Engineer: The target is a MaoC-like domain-containing protein from Actinomycetota: MTAQVAYADVEPGTELPSRSFPVDRARLVRYAGASGDFNPIHWNERFAKDVGLPDVIAHGMFTMAEAARVVTDWTGDPGALVEYGVRFTKPVVVPDDEEGAVIEVAAKVAKKLDDEERTVQIDLTVTSAGTKVLGMSRAVVRLA

The starting binder is a nanobody, numbered sequentially rather than by an antibody scheme: EVQLVESGGGLVQAGGSLRLSCVASGITIGDDFTAWYRQPPGNERDWVATIIDGKIRYADSVKGRFTVSRDNAKNTLYLQMNSLEPEDTATYYCWDVNFNIWGQGTLVTVSS

Predicted complex (target, then binder):
């Protein structure tokens, strides 16, 4: 497993390319089928509003997985991702329109962890509609 | 690991009260979307209440009788059930929406 980013080429503060990940209601239906999470808050607008949400929301795990792509696209190798963790804070609200919602991800190298293993910590900032939807979002990656 | 554990169930006479607890480990309840569901014997799970960012909603069948509260220091969500009816007999579950994780449930039996 070989990342396309060399360990020697990064320093603390190195920014990864920012990414925007659109999500619409159709994506959520496909994700429900793939994940087996059919809770109606992810596809039934009336139920979502009844339980106190402003609208249908994305699955928390979907949001977490999409945000990880900023790291895996950067490395070019999903196997470079050694650890990944988030804290869920706010839902991603997905309106019933062609635009849907957007998950905005910025990421940077926070520190170099181990010269021999070539591991770094990546800190992610994940927002939707100006609201932080994931907190304490960190990945550990092994670079080339 | 993320884990939810319900407790406080038991046998109670109609008109009585019980308080259920849901203790979380691996997550902080107050920052997540959680819910109470119940499964009557031989039936599907029914929604009871949701807690989203401090806002609480109740199913019509329990509104006015059930109250959700939480204790952040103990990372615990409570369901106070008053004026219990035989129709409230069920296994009660708490559920974390983001991790899609259910507890094992606690049985409530309401006798007439």
């Amino acid at each position: 497993m070989t990342a396309q980013v060399a360990y020697a080429d990064v320093e603390p503060g190195t920014e990864l390319p920012s990414r925007s990940f659109p999500v619409d209601r159709a994506r959520l239906v496909r994700y429900a089928g793939a994940s087996g999470d059919f809770n109606p808050i992810h596809w039934n607008e009336r139920f979502a509003k009844d339980v106190g949400l402003p609208d249908v929301i994305a699955h928390g795990m979907f949001t977490m997985a999409e945000a990880a792509r900023v790291v895996t696209d950067w490395t070019g190798d999903p196997g470079a991702l050694v650890e990944y963790g988030v804290r869920f804070t706010k839902p991603v609200v997905v309106p019933d329109d062609e635009e849907g919602a957007v998950i905005e991800v910025a990421a940077k190298v926070a520190k170099k962890l181990d010269d021999e293993e070539r591991t770094v910590q990546i800190d992610l900032t994940v927002t939707s509609a100006g609201t932080k939807v994931l907190g304490m979002s960190r990945a550990v990656v092994r670079l080339a | 690991e993320v884990q939810l554990v319900e407790s406080g169930g038991g046998l109670v006479q109609a008109g009585g009260s019980l308080r259920l607890s849901c203790v979380a480990s691996g997550i902080t309840i107050g920052d997540d979307f959680t819910a109470w569901y119940r499964q009557p014997p031989g039936n599907e799970r029914d929604w009871v209440a949701t807690i989203i960012d401090g806002k609480i909603r109740y199913a019509d069948s329990v509104k006015g009788r059930f109250t959700v509260s939480r204790d952040n220091a103990k990372n615990t969500l409570y369901l106070q059930m008053n004026s219990l009816e035989p129709e409230d007999t069920a296994t009660y579950y708490c559920w974390d929406v983001n991790f899609n994780i259910w507890g094992q449930g606690t049985l409530v039996t309401v006798s007439s």

Where does it sit?

Analyst: All structures and binding outcomes here are computed, not measured. The binder's CDR2 meets target V51, G52, L53 and K90, while CDR1 reaches target L53 and R87. CDR3 lies against target D37, N39, I41, G60 and F88, and binder framework residue W47 covers target F47 and V51.

Engineer: With that design as the reference, what do binder replacements I52F in CDR2 and F99W in CDR3 do?

Analyst: Predicted binding is stronger, and this mutant becomes the reference. Position 52 keeps target L53 and adds P91; position 99 keeps target F88 and adds M61 and M64. Both larger side chains plausibly cover more nonpolar surface, though their contributions cannot be separated.

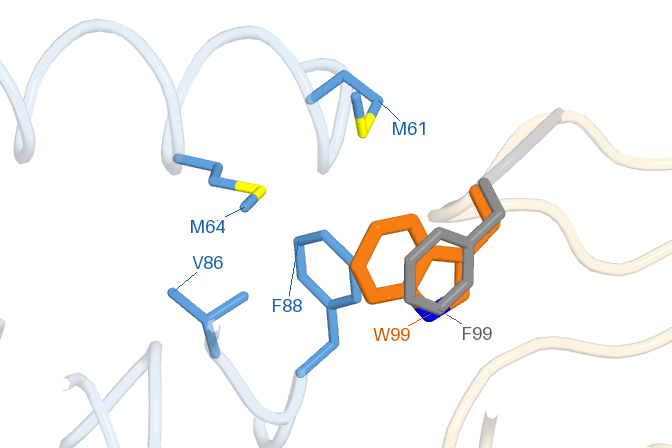
F99W near target M61, M64, V86 and F88, with the old side chain gray, the new orange and target residues blue. Throughout, dashed lines are the polar contacts of just the one model drawn; some don't hold up in repeat predictions, and the text doesn't count them.

Engineer: And D32Q in CDR1 with N98S in CDR3?

Analyst: The pair is predicted to be harmless, and the reference stays. As before, position 32 only grazes target F88 and position 98 rests against it.

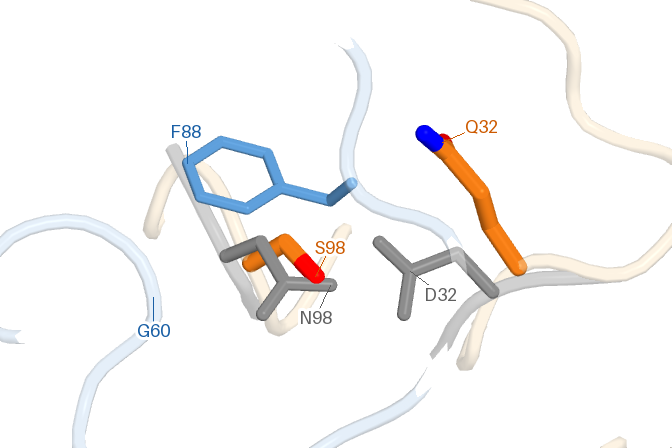
N98S and D32Q with target G60 and F88.

Engineer: What about F52D alone?

Analyst: Predicted binding is far weaker. The mutant cannot be placed reliably, but a carboxylate presumably suits nonpolar target L53 and P91 much less than the ring does.

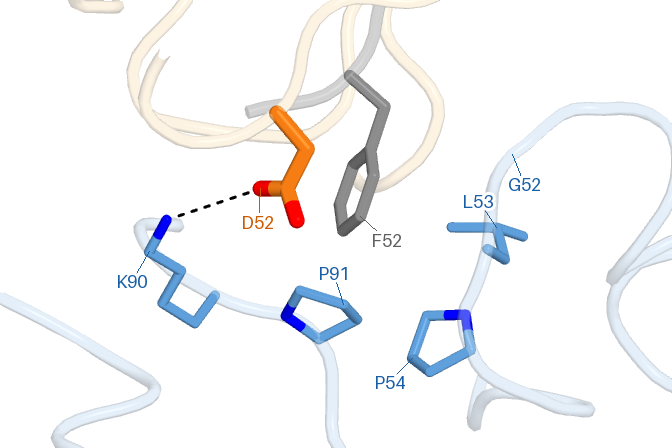
F52D near target L53, P54, K90 and P91.

Engineer: How do V97I and N100M fare in CDR3?

Analyst: They are predicted to be very harmful. In the reference, these positions meet target I41 and D37 respectively. With no dependable pose for the mutant, the cause stays unclear.

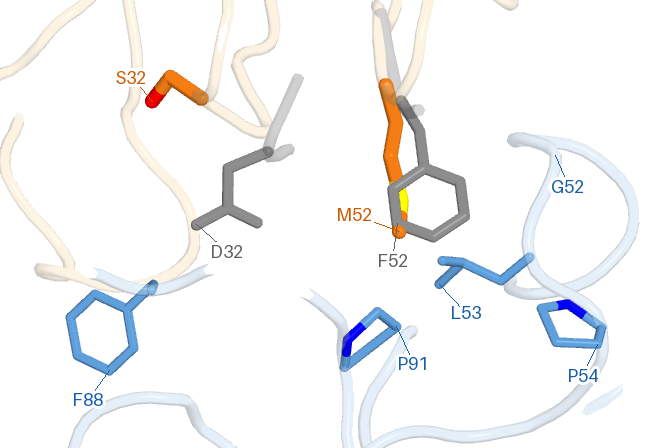
N100M and V97I laid onto the reference pose, near target D37, I41 and M61.

Engineer: Suppose CDR2 takes F52R and D53E.

Analyst: Binding is predicted to be much weaker, and the pose is uncertain. Arginine brings charge to the position facing target L53 and P91, while the longer glutamate might disturb binder D53's salt bridge to target K90.

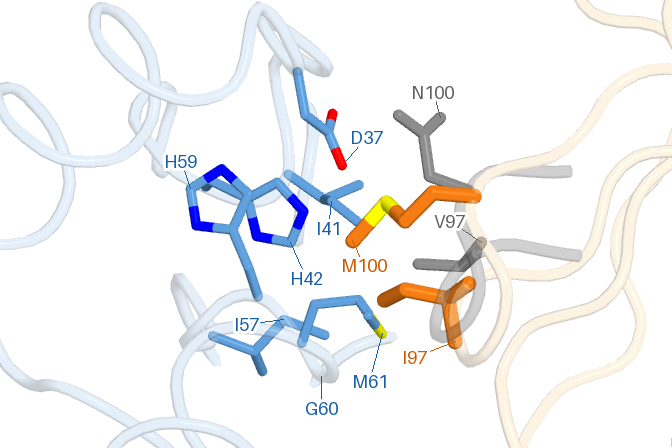
F52R and D53E beside target L53, K90 and P91.

Engineer: And R57I in CDR2 with N100Y?

Analyst: Predicted binding is far weaker, with no trustworthy placement. Isoleucine cannot reproduce arginine's hydrogen bonds to the backbone of target K49 and D50, and tyrosine may be too bulky beside target D37. Either could be responsible.

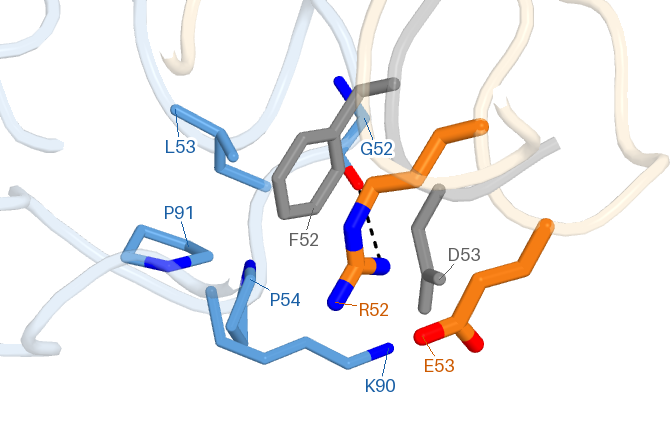
N100Y near target S35, G36, D37 and M61.

Engineer: What does V97F do by itself?

Analyst: It is predicted to be neutral, so the reference stands. The ring keeps target I41 and adds H42 and I57, and binder N98 gains a backbone hydrogen bond with target M61. There seems to be room, but the added contacts bring no clear benefit.

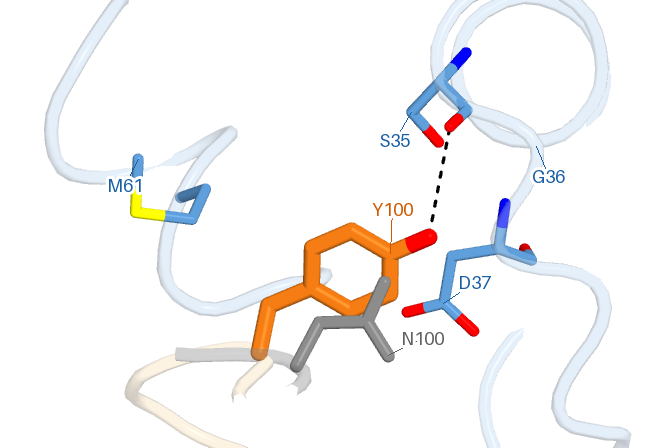
V97F among target I41, H42 and I57.

Engineer: How about F33H in CDR1 with F52W?

Analyst: That pair is predicted to be harmful. Position 33 leaves target I41 and L53 for T89 and K90, hydrogen bonding to the T89 backbone. Tryptophan adds target G52 and P54. Lost nonpolar contact or excess bulk may outweigh those gains.

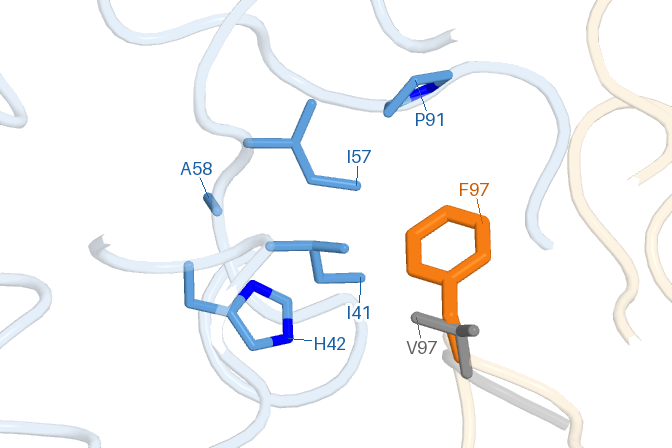
F52W and F33H near target L53, P54, T89 and K90.

Engineer: What happens with D32Y and, in CDR3, W95Y?

Analyst: Predicted binding is stronger, and both enter the reference. Where aspartate only skims target F88, binder Y32 lies against target F88 and T89. Position 95 loosens its contact with target N39, and binder V97 loses target I41. The new ring at 32 is a plausible cause, but it is not isolated.

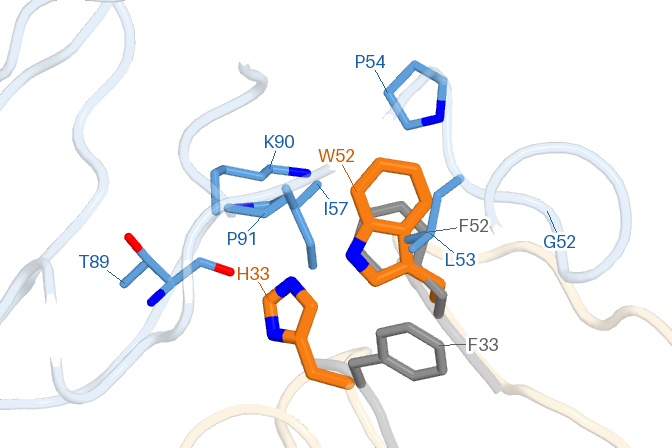
D32Y beside target F88, T89, K90 and P91.

Engineer: And N98G on its own?

Analyst: It is predicted to be helpful and is carried forward. Asparagine presses against target G60 and F88, whereas glycine only brushes them and M61, and binder V97 regains target I41. Removing the side chain may let the loop settle more comfortably.

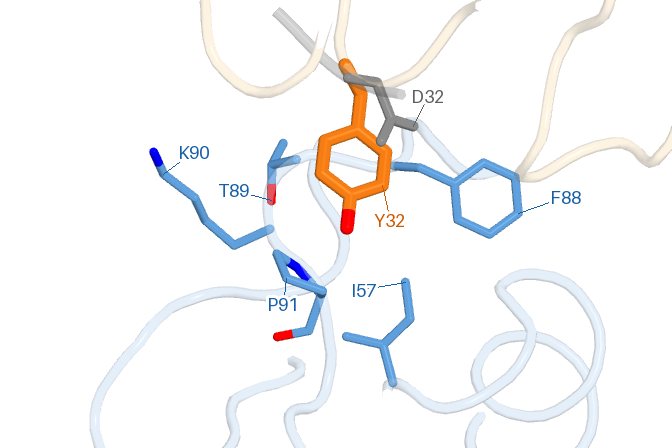
N98G next to target G60 and F88.

Engineer: What of Y32W with Y95T?

Analyst: This mutant has weaker predicted binding. Tryptophan covers the same stretch as tyrosine now does, target F88 through P91. Threonine gives up light contact with target D37 and N39, and binder V97 loses target I41, so CDR3 may be less well supported.

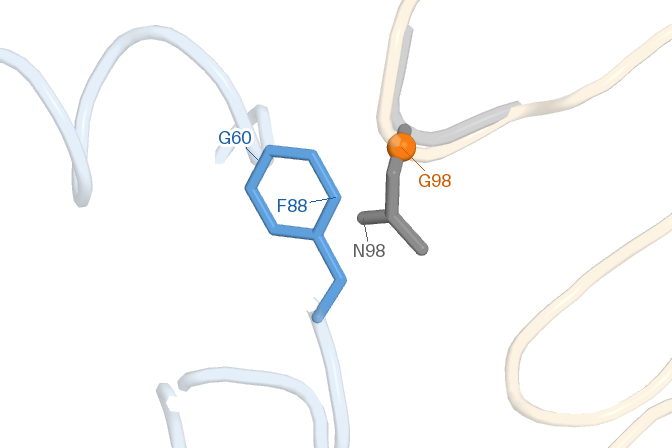
Y32W alongside target F88 through P91.

Engineer: And T50L with F52W, both in CDR2?

Analyst: Together they are predicted to be harmful. Leucine makes fuller contact with target V51, but tryptophan simply retains target L53 and P91, and binder V97 parts from target I41. The extra bulk may shift how the binder sits.

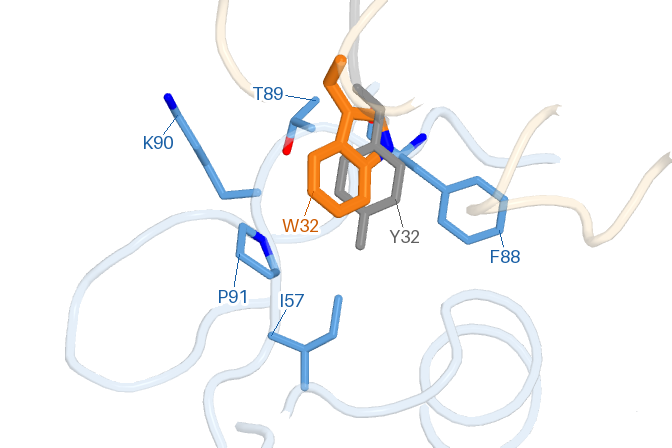
F52W and T50L near target V51, L53 and P91.

Engineer: How does Y32K with G98A compare?

Analyst: Predicted binding is far weaker. Of the ring's contacts, lysine keeps only target T89, and it places a positive charge near target K90, probably causing repulsion. Alanine leans on target F88, and binder D31 loses its salt bridge to target R87.

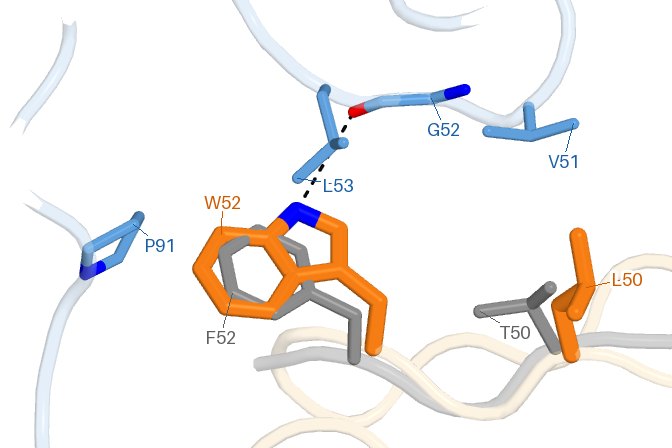
Y32K near target F88, T89, K90 and P91.

Engineer: What about F33L and R57K?

Analyst: They are predicted to be helpful, and the reference takes both. Leucine keeps target L53 but releases I41. Lysine retains target V51 and G52 and adds a hydrogen bond to the D50 backbone, while binder T50 gains one to the target V51 backbone. Those bonds may explain the improvement.

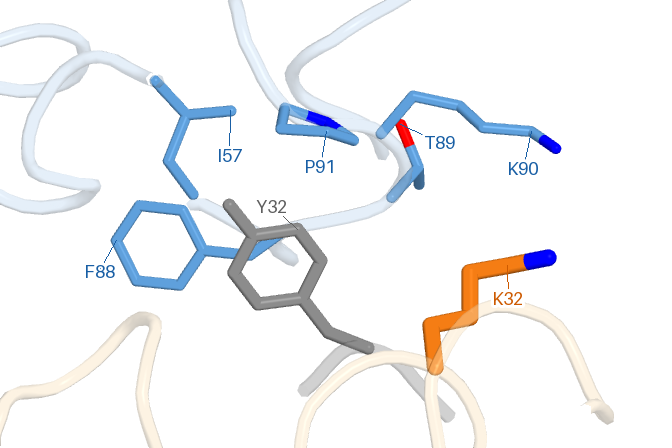
R57K beside target K49, D50, V51 and G52.

Engineer: And D31I in CDR1 with N100K?

Analyst: Binding is predicted to be weaker. Isoleucine sits more firmly on target T89, and lysine still meets target D37, though without a salt bridge. Binder T50 and K57 lose their hydrogen bonds to the target backbone, which may account for the decline.

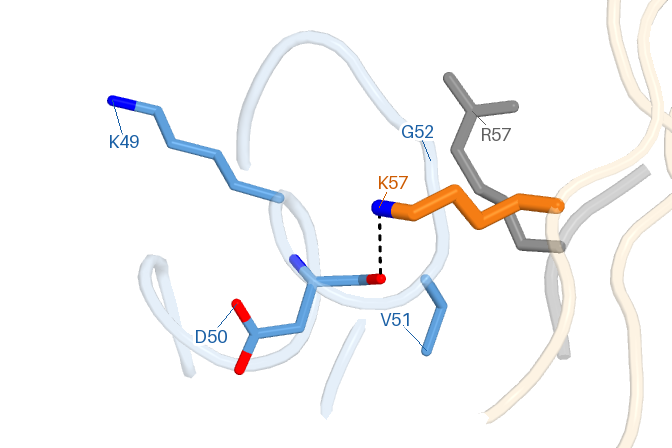
N100K near target S35, D37 and M61.

Engineer: Does D31L alone matter?

Analyst: It is predicted to be harmless and is not adopted. Leucine, like aspartate, makes only glancing contact with target T89, suggesting a peripheral position.

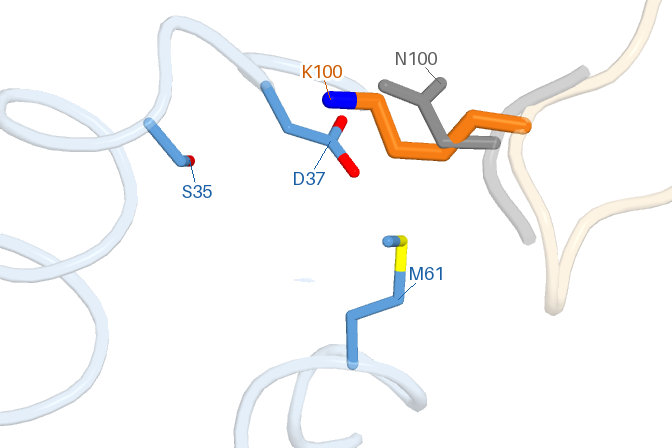
D31L, with no target residue close enough to be drawn.

Engineer: Which design is best overall?

Analyst: The one carrying D32Y, F33L, I52F, R57K, W95Y, N98G and F99W. Its interface is confidently modelled, and its predicted binding is far stronger than the starting design's: EVQLVESGGGLVQAGGSLRLSCVASGITIGDYLTAWYRQPPGNERDWVATIFDGKIKYADSVKGRFTVSRDNAKNTLYLQMNSLEPEDTATYYCYDVGWNIWGQGTLVTVSS

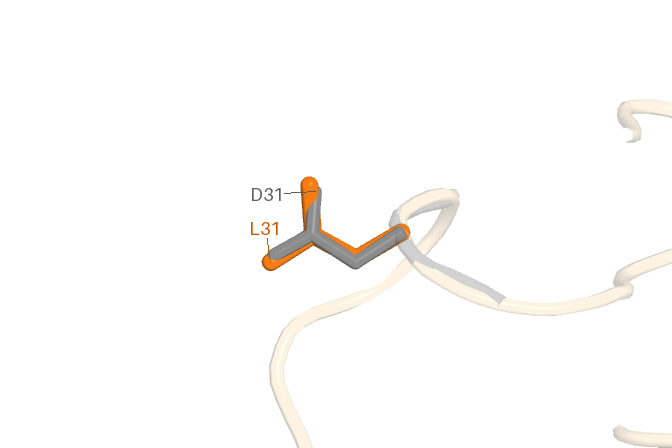
The final complex, with the target pale blue, the binder pale orange and changed side chains as orange spheres.

Engineer: What does this target want from a binder?

Analyst: The predictions favor nonpolar coverage: binder Y32 along target F88 through P91, binder W99 against target M61, M64, V86 and F88, and phenylalanine at 52 over target L53 and P91. They also favor glycine at 98, and valine at 97 suffices for target I41. Around this core, the favored design has binder T50 and K57 hydrogen bonding to the target backbone and binder D53 pairing with target K90.

They disfavor charge at binder position 52. Lysine at 32, tryptophan at 52 and replacements of binder N100 also look risky, though each appears only alongside another change. Extra contact alone does not ensure stronger predicted binding.

Engineer: Going back to the reference that carries only I52F and F99W, what about D32S with F52M, which comes directly after F52D?

Analyst: Predicted binding is about the same, and neither is kept. Serine loses the faint contact with target F88, while methionine preserves target L53 and P91, suggesting that position 52 needs nonpolar bulk more than a ring.

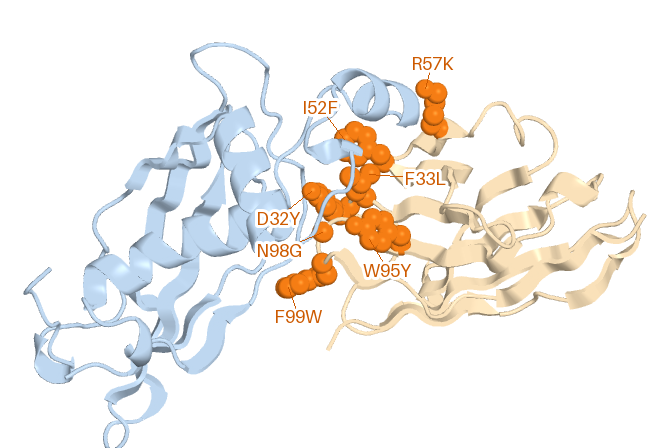
F52M and D32S near target L53, F88 and P91.